# Design review: a nanobody against a Bacillus immunity protein

The target is Immunity protein 50 of a Bacillus polymorphic toxin system, possibly a single domain of it: MEWHKHEKAVMLRPDSPGCFELTEFTFFTGYNEYYDKIPVFELKLTDGQYDAVLRFEGVSAARLDDLESITDIRLDISPVDGGWESIRYYVDDVEGSMSFYCAKWVVLDMKKKQSSEWPGKTSG

The starting binder is a 122-residue nanobody (VHH): QVQLVESGGGLVQAGGSLRLSCAASGRTSDIDITGWFRQAPGKERDIVAAIDWDGSYTYYADSVKGRFTISRDNAKNTVYLQMNSLKPEDTAVYYCNAPHVNRGTRELGNSWGQGTQVTVSS

The two are predicted to dock like this:
């Protein structure tokens, strides 16, 4: 299922247009609720009107190819049948530039852009 | 499309060692992670260990850490579970499991082997 159609995202923005551009990809070492070190991906996505921040915790088996050439990103997040704590979800881009597994994912933020926040933008 | 066959099970005394093999065939390049699971009589199937396609990620259940080692041989499309310092509570049928994705169709699958019996006598 495309990420923006999941209950987690729909509660924040029910009428998502479904077309997103990846504007930031961040990898860092985080901690889970048990204080274990875990790999974390954070992705910033935009459709021109909204910015979204997705966090994926406990990532593994990542395949990250040609990320610099992505013009659109359509992430699918699927539960893994028979999966365990650290591979509960499979995440992939429909165009095949990105895939990985994770234990947990969350929409950290989904905000509408305001024109006054853009440098150099004038009324018009 | 992906078939898995376990081997290497048997009867061993406590403190002994066994090495299990999970041989994959078919569309083996579609496999992202291979896991070992075990099921004792009357119990649910539990994860034991897992390894990803390039070996950079490994997972071990707390009950086997320090005693079991998972590894892979890509030339043979085989994942191994080296089991050392075996205990009677390790007695179970061991299954290998591989989630897989056909990158051309994006079809997601999950294959299981037939299982191999491990019996640890006291």
């Amino acid at each position: 299922m495309e990420w923006h159609k999941h209950e987690k995202a729909v509660m924040l923005r029910p009428d998502s247009p479904g077309c997103f551009e990846l504007t930031e990809f961040t990898f860092f070492t985080g901690y889970n609720e048990y204080y274990d070190k875990i790999p974390v991906f954070e992705l910033k996505l935009t459709d021109g009107q909204y910015d979204a921040v997705l966090r994926f915790e406990g990532v593994s088996a990542a395949r990250l190819d040609d990320l610099e050439s992505i013009t659109d990103i359509r992430l699918d997040i699927s539960p893994v049948d028979g999966g365990w704590e650290s591979i509960r979800y499979y995440v992939d881009d429909v165009e095949g530039s990105m895939s990985f597994y994770c234990a947990k994912w969350v929409v950290l933020d989904m905000k509408k852009k305001q024109s006054s926040e853009w440098p150099g933008k004038t009324s018009g | 499309q992906v078939q898995l066959v376990e081997s290497g099970g048997g009867l061993v005394q406590a403190g002994g060692s066994l090495r299990l093999s999970c041989a994959a065939s078919g569309r083996t390049s579609d496999i992202d992670i291979t896991g070992w699971f075990r099921q004792a009589p009357g119990k649910e199937r539990d994860i034991v260990a897992a390894i990803d396609w390039d070996g950079s990620y490994t997972y071990y259940a707390d009950s086997v850490k320090g005693r079991f080692t998972i590894s892979r041989d890509n030339a043979k499309n085989t994942v191994y579970l080296q089991m050392n310092s075996l205990k009677p509570e390790d007695t179970a049928v061991y299954y290998c499991n591989a989630p897989h994705v056909n990158r051309g169709t994006r079809e997601l699958g999950n294959s299981w082997g037939q299982g191999t019996q491990v019996t640890v006598s006291s």

The site spans target strands carrying D76, V80, Y90, D92 and Y101, and target loops carrying S60, A61, R63 and the stretch from D81 to I87. Numbering is sequential along each chain and follows no antibody scheme. All structures and binding outcomes here come from computation, with nothing measured at the bench. Each round makes a pair of replacements in the parent, the best binder up to that point.

## The loops facing target R63 and Y90

Round 1 makes S29G in CDR1 and L108P in CDR3. Binder S29 grazes target R63, and L108 rests on target Y90. Predicted binding after these replacements is much weaker, so the parent stays. The variant has no reliable placement on the target. Proline may distort CDR3 while removing a hydrophobic contact, though the added flexibility of glycine could also matter.

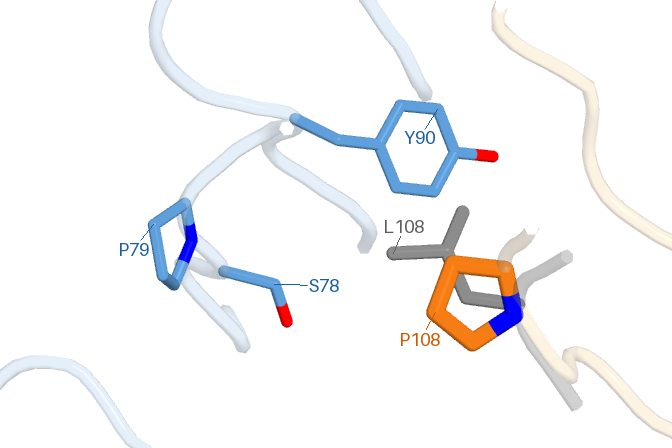
L108P is shown near target S78, P79 and Y90, with the old side chain gray, the new one orange and target residues blue. Only one of the repeated predictions is pictured each time, with dashes for its possible hydrogen bonds; the text follows the consensus of the predictions, so the two can differ.

Round 2 pairs D52P in CDR2 with L108S, changing residues that lie against target A61 and Y90, respectively. With this pair, the binder's modelled hold on the target loosens, and neither is kept. The new contacts are uncertain. Both replacements of L108 are consistent with a need for a sizeable nonpolar partner for the tyrosine ring, but neither is tested alone.

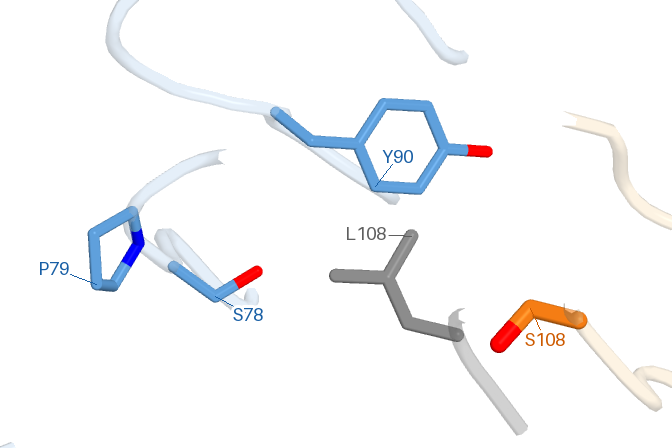
L108S is shown near target S78, P79 and Y90.

Round 3 makes W53S in CDR2 and R103E in CDR3. Binder W53 covers target A61 and R63, while R103 places its positive charge near that same arginine. Predicted binding to the target after the change: greatly reduced. The parent stands, and the variant's pose is unresolved. Reversing the charge should ease repulsion in principle, so either losing the broad indole outweighs that benefit or R103 is more useful than it looks.

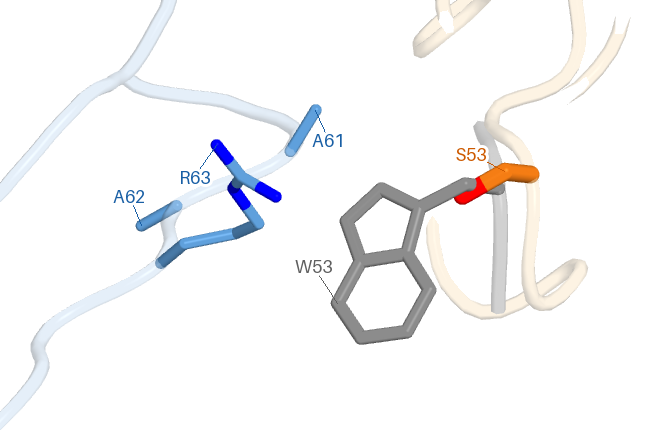
W53S is shown beside target A61, A62 and R63.

Round 4 stays within CDR3, with V101L and R103P. Binder V101 touches target Y90, and R103 neighbors target R63. The computed verdict on binding is strongly unfavorable, and the pair is dropped. No dependable contacts emerge. Proline could force a different loop shape, or the longer leucine could fit poorly against the tyrosine.

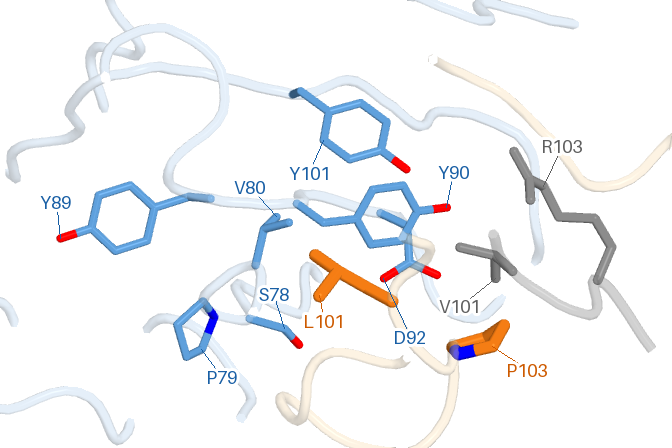
V101L and R103P are laid onto the parent's pose, near target V80, Y90, D92 and Y101.

Round 5 combines D32Q in CDR1 with A50V in CDR2. Binder D32 forms a salt bridge with target R63 and both hydrogen-bonds to and leans on target Y101, while A50 meets target W84. With these in place, the target is predicted to be engaged far less well than by the parent, which is retained. The pose is uncertain, but neutral glutamine cannot preserve a salt bridge, and valine may be less suited to the space beside the tryptophan.

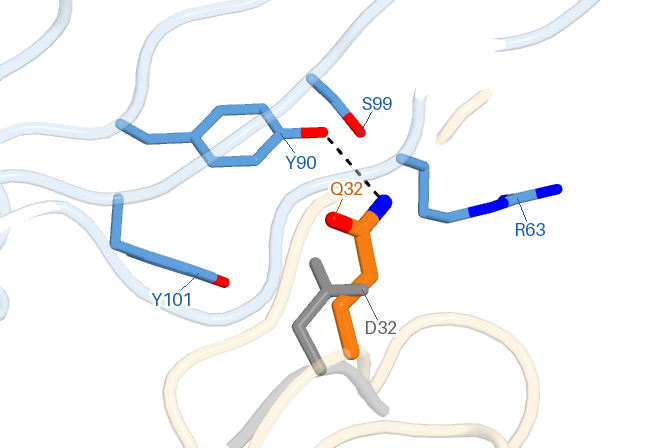
D32Q is shown among target R63, Y90, S99 and Y101.

Round 6 makes D52W and R103L, at binder positions next to target A61 and R63, respectively. Binding afterward is expected to be much weaker, and both are discarded. There is no trustworthy pose to explain why, although tryptophan may be too bulky here. No pair that removes the positive charge of R103 has helped, which argues against treating it as an obvious defect.

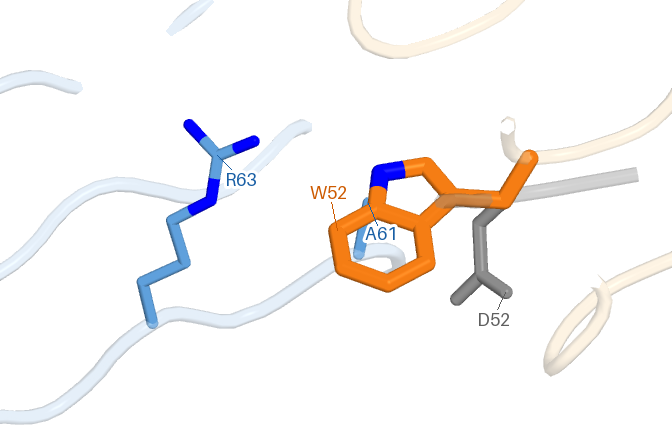
D52W is shown beside target A61 and R63.

## The hydrophobic patch at target W84

Round 7 brings I33E in CDR1 and Y57G in CDR2. Binder I33 sits among target A61, W84, I87 and Y101, and Y57 lies against target S60. With these replacements, the predicted hold loosens sharply, leaving the parent in place. The variant cannot be positioned with confidence. Burying a carboxylate in so nonpolar a patch is a likely cost, perhaps compounded by losing the tyrosine ring.

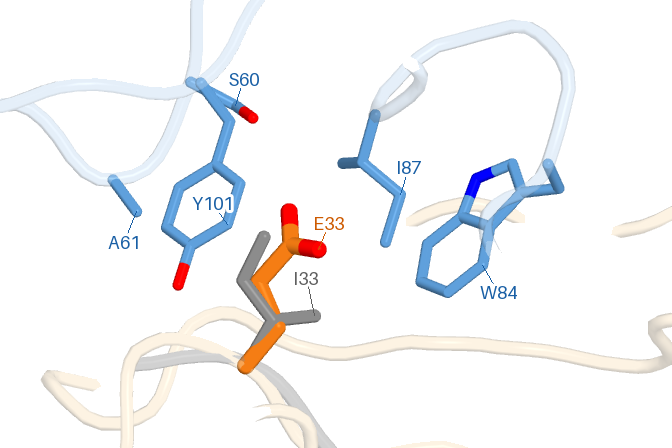
I33E is laid onto the parent's pose, among target S60, A61, W84, I87 and Y101.

Round 8 makes I31E in CDR1 along with D52M. Binder I31 only brushes target R63, and D52 contacts target A61. Modelled binding after the pair: greatly reduced. Neither is kept, and no clear pose accounts for the loss. Every pair that replaces D52 fares worse, so this aspartate may help shape CDR2.

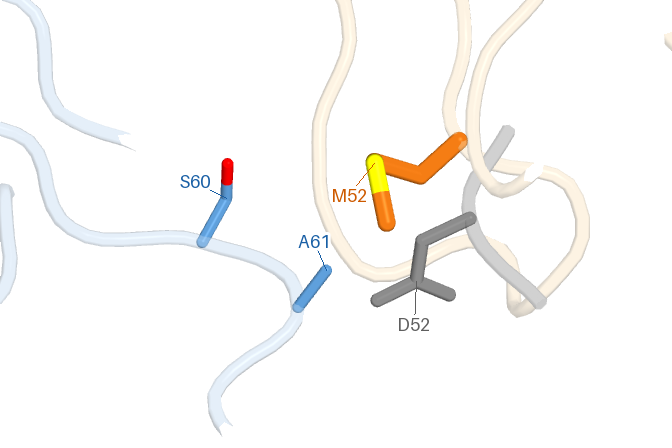
D52M is shown beside target S60 and A61.

Round 9 makes I33F and A50G. Both original residues touch target W84, and I33 also reaches target A61, I87 and Y101. The predicted binding verdict is favorable, and this variant becomes the parent.

F33 keeps the isoleucine's partners and adds target S60, while G50 makes only marginal contact with target W84. Framework F37 of the binder gains target G83, although D52 leaves target A61 and W53 leaves target R63. An aromatic ring plausibly fills the patch better, with glycine perhaps making room, but their contributions cannot be separated.

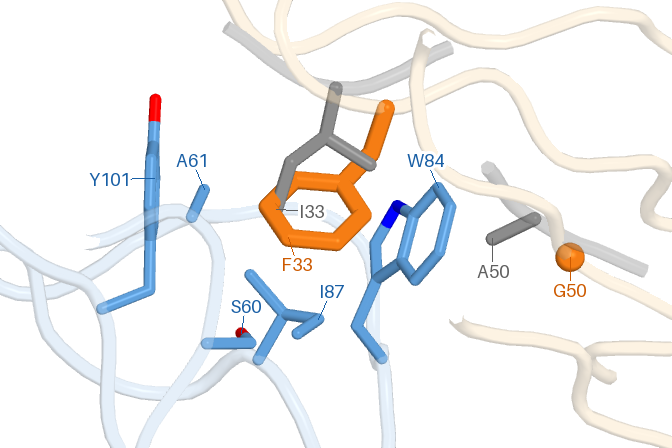
I33F and A50G are shown with target S60, A61, W84, I87 and Y101.

Round 10 tries G50V and Y57H. In the new parent, G50 skims target W84, and Y57 hydrogen-bonds to target S86 and rests on target I87. With both replacements in place, modelled engagement is worse than the parent's, so they are set aside. V50 does sit against target W84, but H57 finds no lasting partner and F37 loses target G83. The lost tyrosine contacts may be responsible, or valine may nudge the target loop away from the framework.

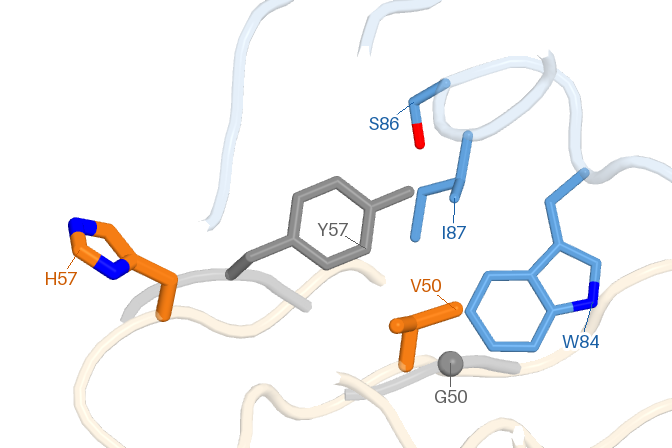
Y57H and G50V are shown with target W84, S86 and I87.

Round 11 pairs F33W with V101G. Binder F33 occupies the patch around target W84, and V101 contacts target Y90. Computed binding after this pair is much weaker, and the parent is unchanged. The new contacts cannot be read reliably. Tryptophan may overfill the patch, while glycine removes the side chain that meets the tyrosine and may slacken CDR3.

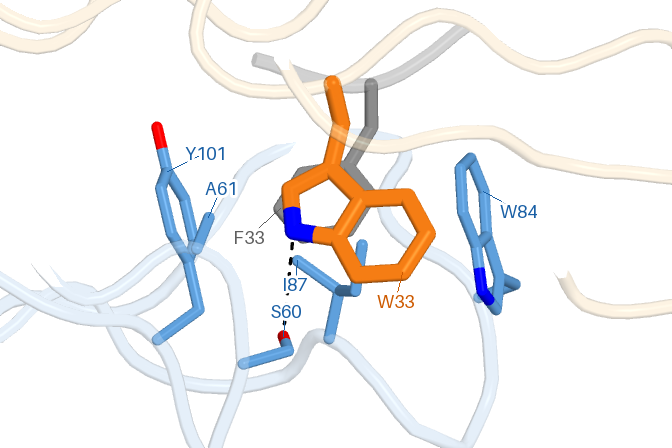
F33W is shown among target S60, A61, W84, I87 and Y101.

## CDR3 and the margins of the patch

Round 12 makes Y57N and V101I. Binder Y57 engages target S86 and I87, and V101 meets target Y90. With these replacements, the predicted hold loosens greatly, and neither is carried forward. I101 still touches target Y90, but N57 has no stable contact and binder P99 loses target W84. Losing the tyrosine probably contributes, and even one extra carbon at position 101 may shift CDR3.

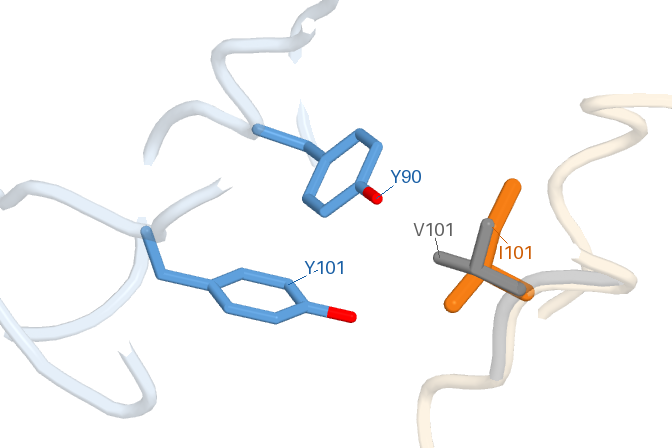
Binder V101I is shown beside target Y90 and Y101.

Round 13 combines Y57I with N110H in CDR3. Binder Y57 again starts against target S86 and I87, while N110 hydrogen-bonds to the backbone of target D81. Expected binding after the change: reduced. The parent stays.

H110 preserves the backbone bond and lies against target V80 and D81, and binder L108 also reaches V80. However, I57 has no consistent partner, F37 loses target G83, and target W84 loses both its hydrogen bond with binder N97 and its contact with P99. The added packing apparently does not repay these losses.

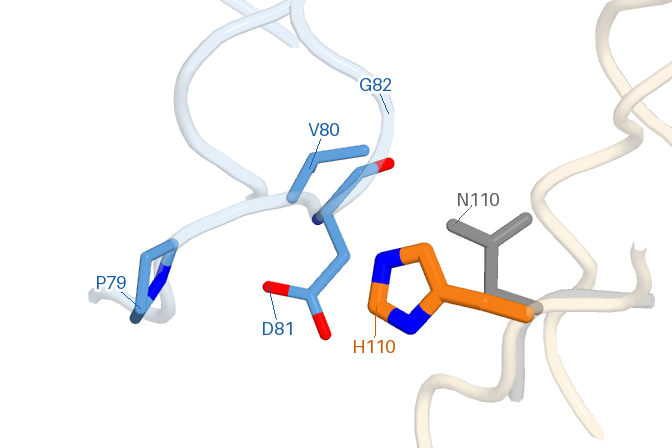
N110H is shown with target P79, V80, D81 and G82.

Round 14 makes G35T in CDR1 and R106N in CDR3. Binder G35 is just within reach of target W84, while R106 forms salt bridges with target D76 and D92 and lies along target V94. The modelled verdict on binding is strongly unfavorable, and the pair is dropped. No credible pose results. Short, neutral asparagine cannot reproduce the charge pairing, and threonine may crowd the tryptophan; either could explain the loss.

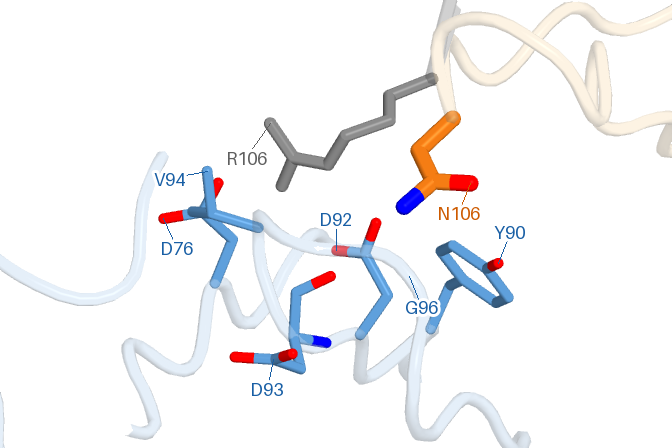
R106N is laid onto the parent's pose, near target D76, Y90, D92 and V94.

Round 15 makes the adjacent CDR3 replacements P99L and H100W. Binder P99 contacts target V80 and W84, whereas H100 has no persistent target partner. With these in place, the target is predicted to be engaged better than by the parent, and the variant takes over that role.

L99 keeps the same partners, and W100 likewise makes no lasting contact. Binder Y57 trades its hydrogen bond with target S86 for one with the backbone of target E85. These contacts do little to explain the gain, which may reflect a snugger leucine fit or a better-seated loop.

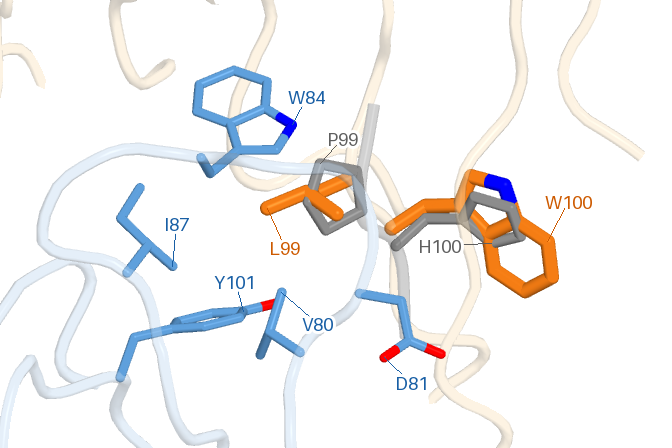
P99L and H100W are shown with target V80, D81, W84, I87 and Y101.

Round 16 makes F33Y and N110V. Binder F33 touches target S60, A61, W84, I87 and Y101, while in this parent N110 only grazes target D81. Predicted binding after the pair is stronger, and both are kept.

Y33 retains the ring's place in the patch and hydrogen-bonds to target S60. V110 settles against target G82, N97 gains a hydrogen bond to that glycine's backbone, and L99 reaches target I87. Meanwhile, binder Y57 loses target E85 and I87, and binder Y59 also loses E85. The hydroxyl may suit the patch's polar rim, and valine may let CDR3 sit closer to the target loop, but neither can take sole credit.

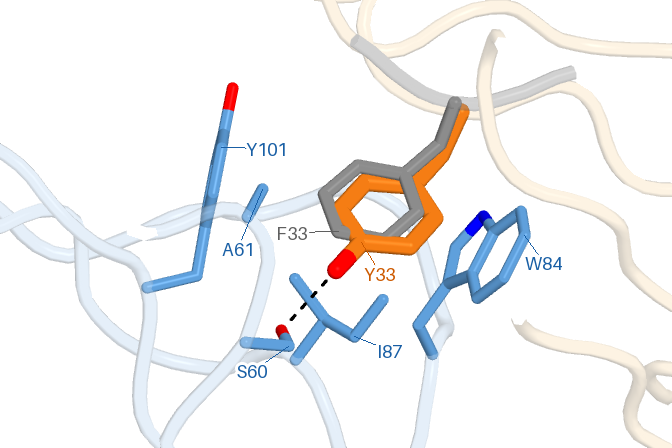
F33Y is shown among target S60, A61, W84, I87 and Y101.

## The interface as a whole

The best design comes from round 16 and carries I33Y, A50G, P99L, H100W and N110V relative to the start. It is predicted to bind far better than the starting nanobody, and its interface is modelled with confidence.

Its sequence is: QVQLVESGGGLVQAGGSLRLSCAASGRTSDIDYTGWFRQAPGKERDIVAGIDWDGSYTYYADSVKGRFTISRDNAKNTVYLQMNSLKPEDTAVYYCNALWVNRGTRELGVSWGQGTQVTVSS

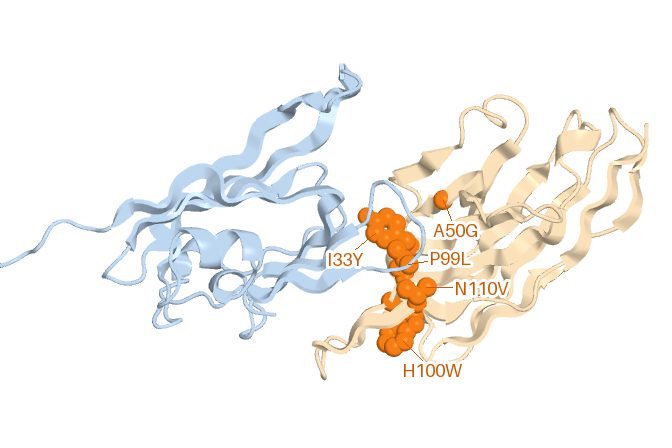
The whole final complex is shown with the target pale blue, the binder pale orange and side chains that differ from the start as orange spheres.

Because replacements always come in pairs, preferences at single positions are inferences. The predictions favor a binder that closely surrounds target W84: phenylalanine or tyrosine at position 33, with tyrosine able to hydrogen-bond to target S60, minimal bulk at 50, and leucine at 99. Framework F37 and I47 add nonpolar cover, N97 supplies hydrogen bonds, and valine at 110 meets target G82.

Around that core, the predictions favor keeping an acid at binder position 32 for target R63, arginine at 106 for target D76 and D92, and valine at 101 for target Y90. They disfavor pairs that put glutamate or tryptophan at 33, a branched side chain at 35 or 50, or proline at 52, 103 or 108. They also favor leaving binder D52, W53, Y57, R103 and L108 alone: their contacts in the final model look dispensable or even repulsive, yet every pair that replaces one of them lowers predicted binding.